The target is a DNA-binding helix-turn-helix protein from the Terrabacteria group, possibly a single domain of a larger chain. The site spans helical surfaces and adjoining loops, and the binder is an antibody Fv.

Target sequence: MNKYEVNIYDQIARNIKKYRHEAGITQAVLAERVGVSHEFIRRIESKKGAKTFSVDTIWKISLALNIEVGKLFEIDIDEVVNS

Starting Fv: VH: EVQLVQSGAEVKKPGASVKVSCKASGYNIGFHLTYWVRQAPGQGLEWIGEILRQLGYTNFNEKFKSRATLTVDTSTSTAYLELSSLRSEDTAVYYCARRPRYDYWGQGTLVTVSS VL: DIQMTQSPSSLSASVGDRVTITCKASQNIKNALAWFQQKPGKAPKGLIYSISKLQSGVPSRFSGSGSGTDFTLTISSLQPEDFATYYCQQSRSPRPTFGQGTKVEIK

Numbering runs sequentially along each chain, without an antibody scheme. All structures are computed, and each change in binding comes from a prediction model's assessment of the interface, not from measurement.

## Trial 1

The substitutions are heavy-chain L33→F and P100→Q. L33 only grazes target R33 and A64, while P100 rests against target N66. The pair gives a better predicted binder and becomes the running best. F33 now packs against R33 and A64, and Q100 keeps the N66 contact. The larger ring plausibly fills spare room, although neither substitution is tested alone.

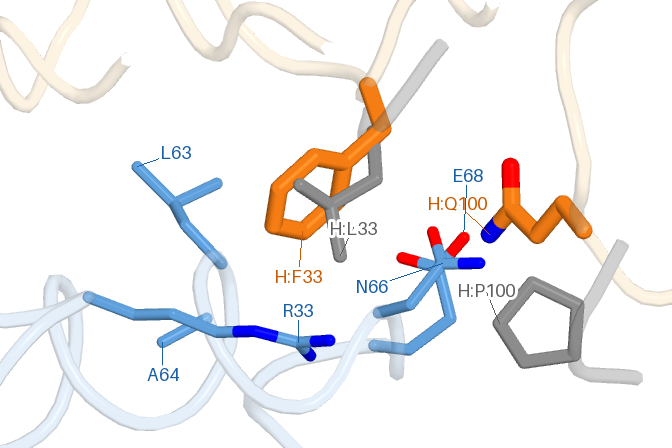
Heavy-chain L33→F and P100→Q by target R33, L63, A64, N66 and E68, with old side chains gray, new ones orange and target residues blue. These views use one predicted model apiece and draw its polar contacts as dashes; a bond that most other predictions lack is treated as absent in the text.

## Trial 2

Heavy-chain Q54→T shortens a residue lying against target W59 and L63. Predicted binding is essentially unchanged, so Q54 stays. Threonine keeps both contacts, and heavy-chain Q100 gains a hydrogen bond to the backbone of target N66. Glutamine's full length appears dispensable.

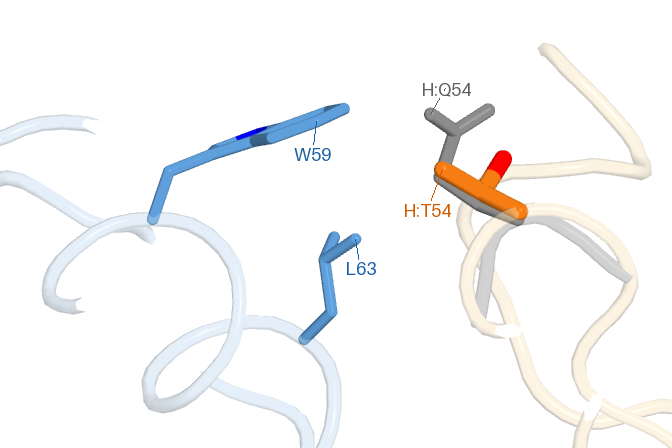
Heavy-chain Q54→T beside target W59 and L63.

## Trial 3

Heavy-chain F33→I comes with light-chain R92→F. F33 sits against target R33 and A64, and R92 hydrogen-bonds to the backbone of target G24. This is a poorer predicted binder, and it is dropped. I33 loses A64, while F92 leans on target T26 but cannot donate a side-chain hydrogen bond. Either loss could outweigh a new salt bridge between heavy-chain E50 and target R33.

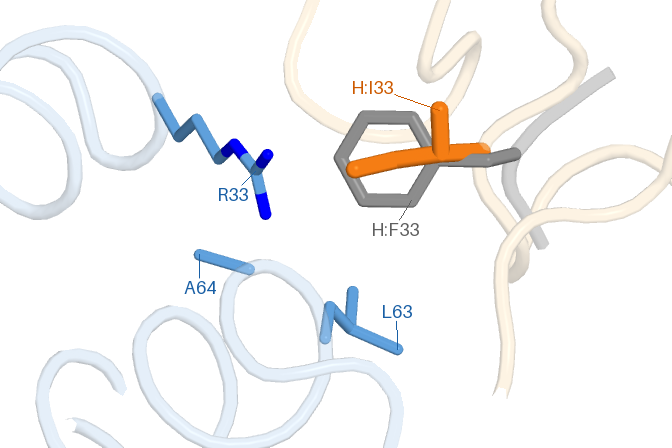
Heavy-chain F33→I near target R33, L63 and A64.

## Trial 4

Heavy-chain F33→E puts an acid in place of the ring touching target R33 and A64. The predicted binder is poorer, and F33 remains. Glutamate forms a salt bridge with R33 but loses A64. Among other shifts, heavy-chain L52 leaves target L63 and light-chain R92 loses its bond to target G24. Packing seems to be worth more here than a charge pair.

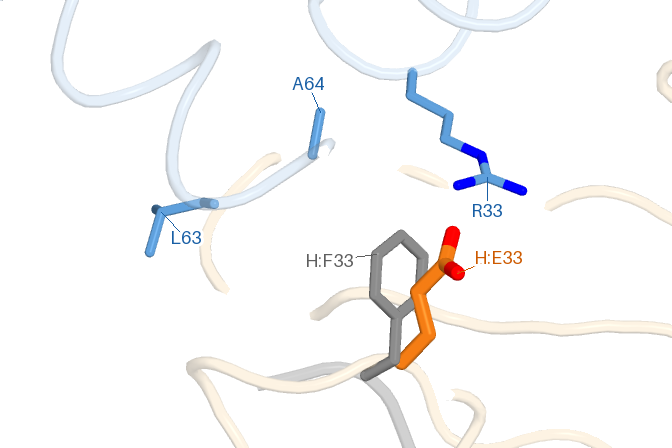
Heavy-chain F33→E with target R33, L63 and A64.

## Trial 5

Heavy-chain L55→P is paired with light-chain S91→D. L55 nestles against target K60, L63 and A64, while S91 brushes target A23, G24 and I25. The result is a far poorer predicted binder, which is discarded. The model cannot place it confidently, so its contacts are unknown. Proline might distort CDR-H2, or aspartate might sit badly beside backbone carbonyls.

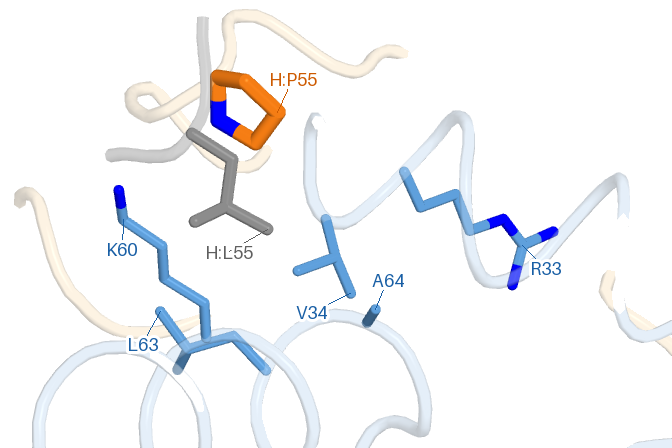
Heavy-chain L55→P among target R33, V34, K60, L63 and A64.

## Trial 6

Heavy-chain F33→E returns, alongside heavy-chain L52→F. F33 contacts target R33 and A64, and L52 contacts target L63. Together they make a far poorer predicted binder, and neither is kept. No reliable pose emerges. Since F33→E alone costs less, the extra bulk at 52 probably adds to the damage.

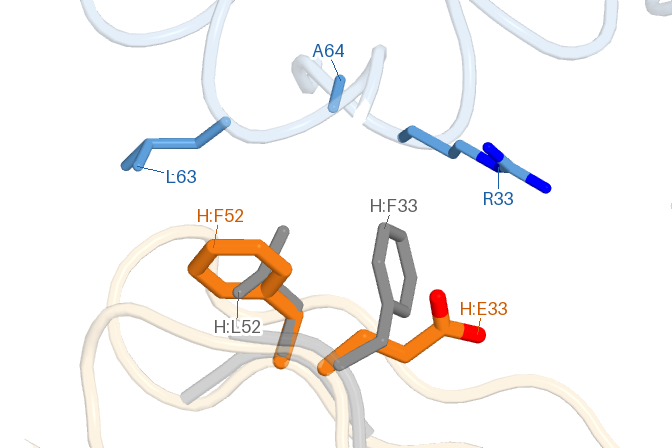
Heavy-chain F33→E and L52→F, laid onto the earlier design's pose, with target R33, L63 and A64.

## Trial 7

Heavy-chain L55→D and light-chain S91→Y replace the leucine against target K60, L63 and A64 and the serine skimming target A23, G24 and I25. Far poorer as a predicted binder, this variant is set aside. Its placement is too uncertain to give contacts. Aspartate would remove a hydrophobic contact and tyrosine could crowd the target loop, but the effects cannot be separated.

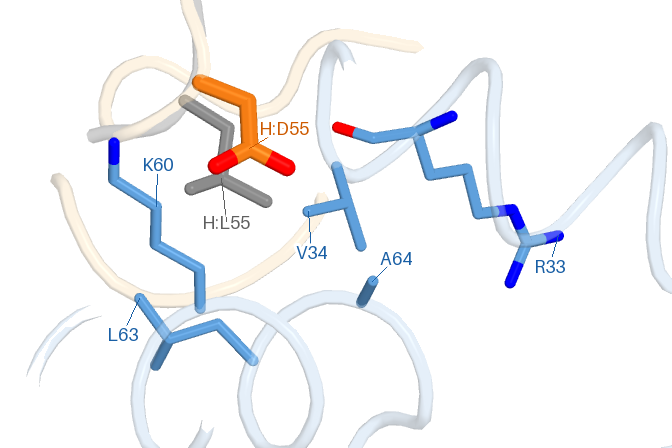
Heavy-chain L55→D, laid onto the earlier design's pose, with target R33, V34, K60, L63 and A64.

## Trial 8

Light-chain A32→G removes a methyl group that rests on target G24. It yields a better predicted binder and the new running best. G32 itself only brushes target A23 and G24, but light-chain S50 and K53 now pack against target E22, and light-chain S91 hydrogen-bonds to the A23 backbone. Losing the methyl likely lets the light chain settle closer.

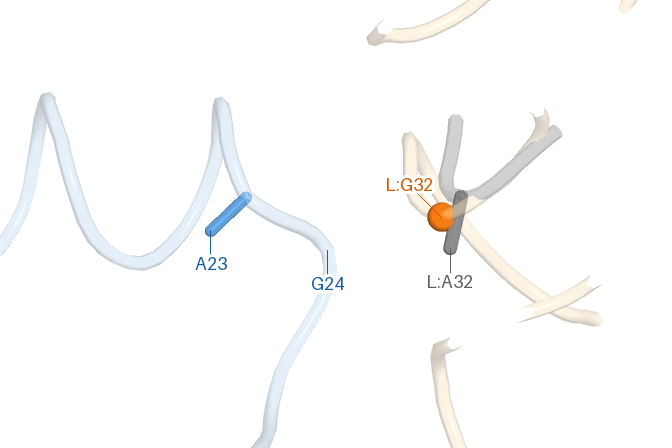
Light-chain A32→G next to target A23 and G24.

## Trial 9

Heavy-chain E50→D and light-chain R92→K both preserve charge. E50 just reaches target R33. R92 hydrogen-bonds to the backbone of target G24 and I25, packs on target T26 and lies near the like-charged target R20. The variant is a far poorer predicted binder and is not retained. D50 has no consistent target contact, and K92 keeps only T26, though heavy-chain F31 picks up target L63. Lysine may fail to replace arginine's multiple hydrogen-bond donors, but the shorter acid could also contribute.

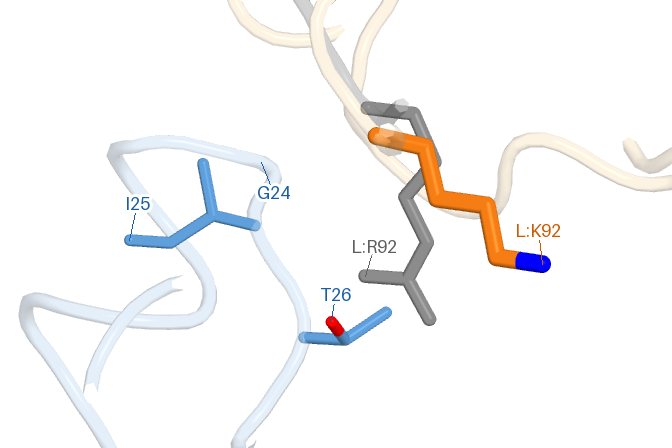
Light-chain R92→K beside target G24, I25 and T26.

## Trial 10

Heavy-chain L52→I and L55→V alter two leucines that meet target L63, with L55 also reaching target K60 and A64. A far poorer predicted binder results, leaving the running best as it is. There is no trustworthy pose to inspect. Both replacements are hydrophobic, so reduced reach or branching near the backbone may be responsible.

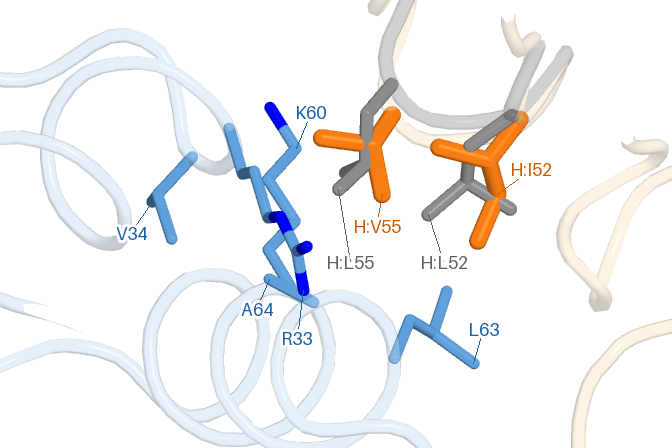
Heavy-chain L52→I and L55→V with target R33, V34, K60, L63 and A64.

## Trial 11

Heavy-chain Q54→D changes the glutamine against target W59 and L63. It makes a poorer predicted binder, so Q54 is retained. D54 loses W59 and scarcely meets L63. Heavy-chain F31 gains L63, but the light-chain contacts added in trial 8 disappear. Because threonine is tolerated, charge beside this hydrophobic patch is a likelier problem than shortness.

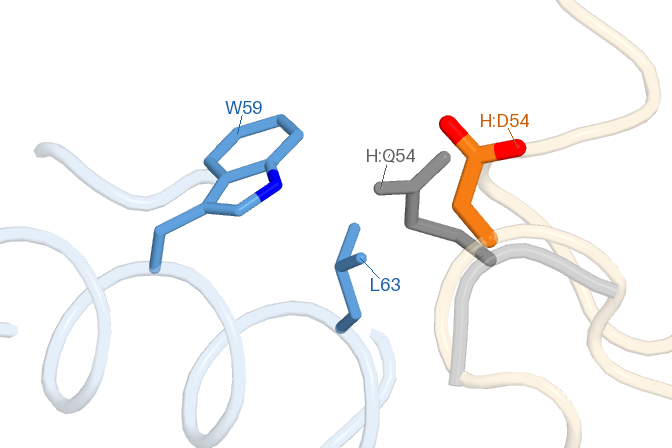
Heavy-chain Q54→D beside target W59 and L63.

## Trial 12

Heavy-chain L52→I is combined with heavy-chain Q100→G. L52 packs against target L63, and Q100 by now only grazes target N66. This predicted binder is better and takes over as the running best. I52 and G100 make much the same contacts as before, leaving the gain unexplained. Isoleucine's acceptability here does point toward L55→V as the trouble in trial 10.

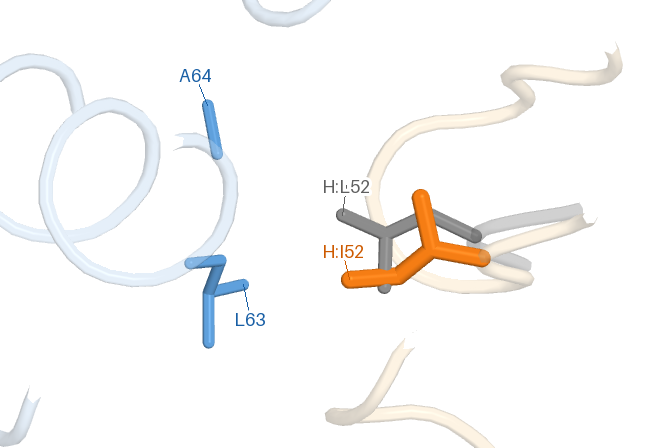
Heavy-chain L52→I near target L63 and A64.

## Trial 13

Heavy-chain F33→N and Y57→V replace two aromatics: F33 against target R33 and A64, and Y57 against target E32 and R33. The outcome is a far poorer predicted binder, and both rings stay. The model finds no convincing arrangement for the complex. Stripping both flat surfaces from around target R33 is a plausible cause.

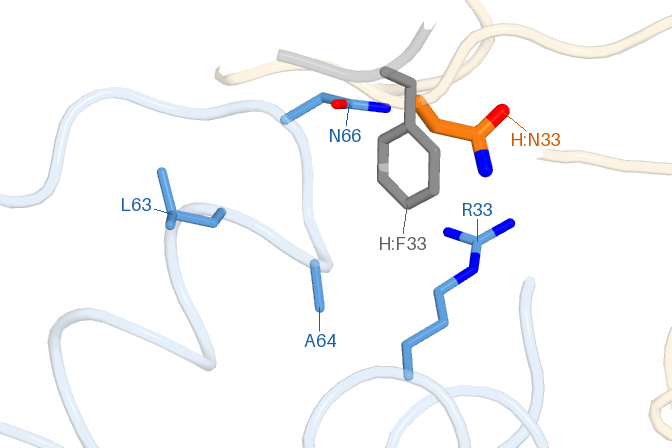
Heavy-chain F33→N with target R33, L63, A64 and N66.

## Trial 14

Heavy-chain F33→L restores the starting residue, together with light-chain N31→G. F33 packs on target R33 and A64, and N31 hydrogen-bonds to the backbone of target H21. This gives a poorer predicted binder, which is dropped. L33 merely grazes target R33 and N66, and G31 loses the hydrogen bond. Heavy-chain I52 leaves target L63 and light-chain R92 loses its bond to target G24, apparently uncompensated by a salt bridge from heavy-chain E50 to target R33. Either substitution could be responsible.

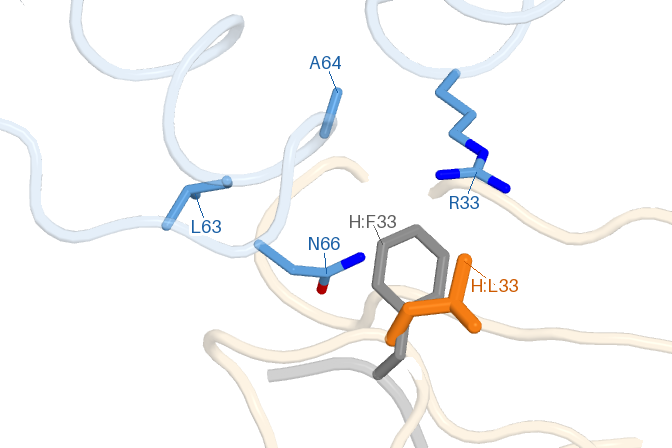
Heavy-chain F33→L with target R33, L63, A64 and N66.

## Trial 15

Heavy-chain F31→L accompanies heavy-chain Y57→E. F31 rests on target W59, and Y57 on target E32 and R33. The pair produces a far poorer predicted binder and is rejected. L31 keeps W59 and adds target L63, whereas E57 retains only R33. Replacing a ring with an acid near target E32 is the likelier cause, though it is not isolated.

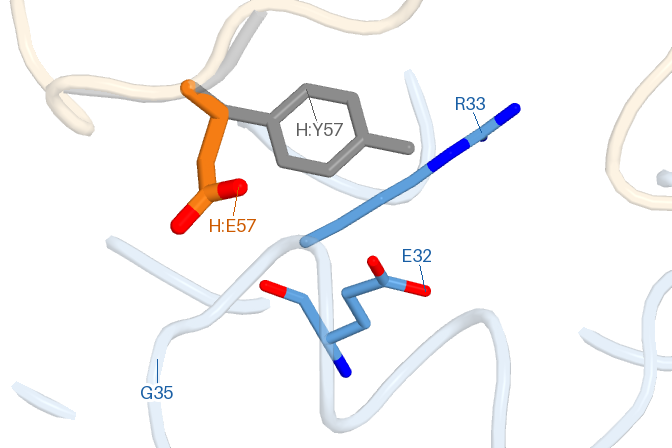
Heavy-chain Y57→E beside target E32, R33 and G35.

## What this target wants

The overall best comes from trial 12 and carries heavy-chain L33→F, L52→I and P100→G, plus light-chain A32→G. It is a far better predicted binder than the start, with a confidently modelled interface.

Final Fv: VH: EVQLVQSGAEVKKPGASVKVSCKASGYNIGFHFTYWVRQAPGQGLEWIGEIIRQLGYTNFNEKFKSRATLTVDTSTSTAYLELSSLRSEDTAVYYCARRGRYDYWGQGTLVTVSS VL: DIQMTQSPSSLSASVGDRVTITCKASQNIKNGLAWFQQKPGKAPKGLIYSISKLQSGVPSRFSGSGSGTDFTLTISSLQPEDFATYYCQQSRSPRPTFGQGTKVEIK

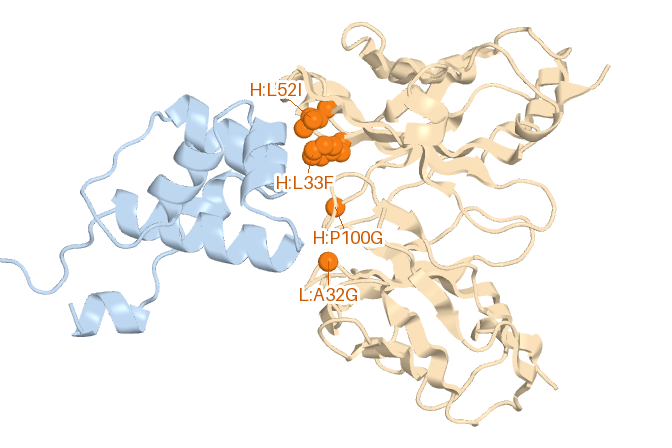
The final complex, with the target pale blue, the binder pale orange and side chains that differ from the start as orange spheres.

The predictions favor hydrophobic packing over target W59, K60, L63 and A64, supplied by heavy-chain F31, I52 and L55, with a neutral residue at 54. Around target R33, they favor aromatics at heavy-chain 33 and 57.

Along target H21 to T26, they favor a close fit: glycine at light-chain 32, backbone hydrogen bonds from light-chain N31, S50 and R92, and a salt bridge from light-chain K53 to target E22.

Acids at heavy-chain 33 and 54 each weaken predicted binding on their own. Replacing heavy-chain L55, heavy-chain Y57 or light-chain R92 also looks best avoided, even with similar residues, although that evidence comes only from paired substitutions.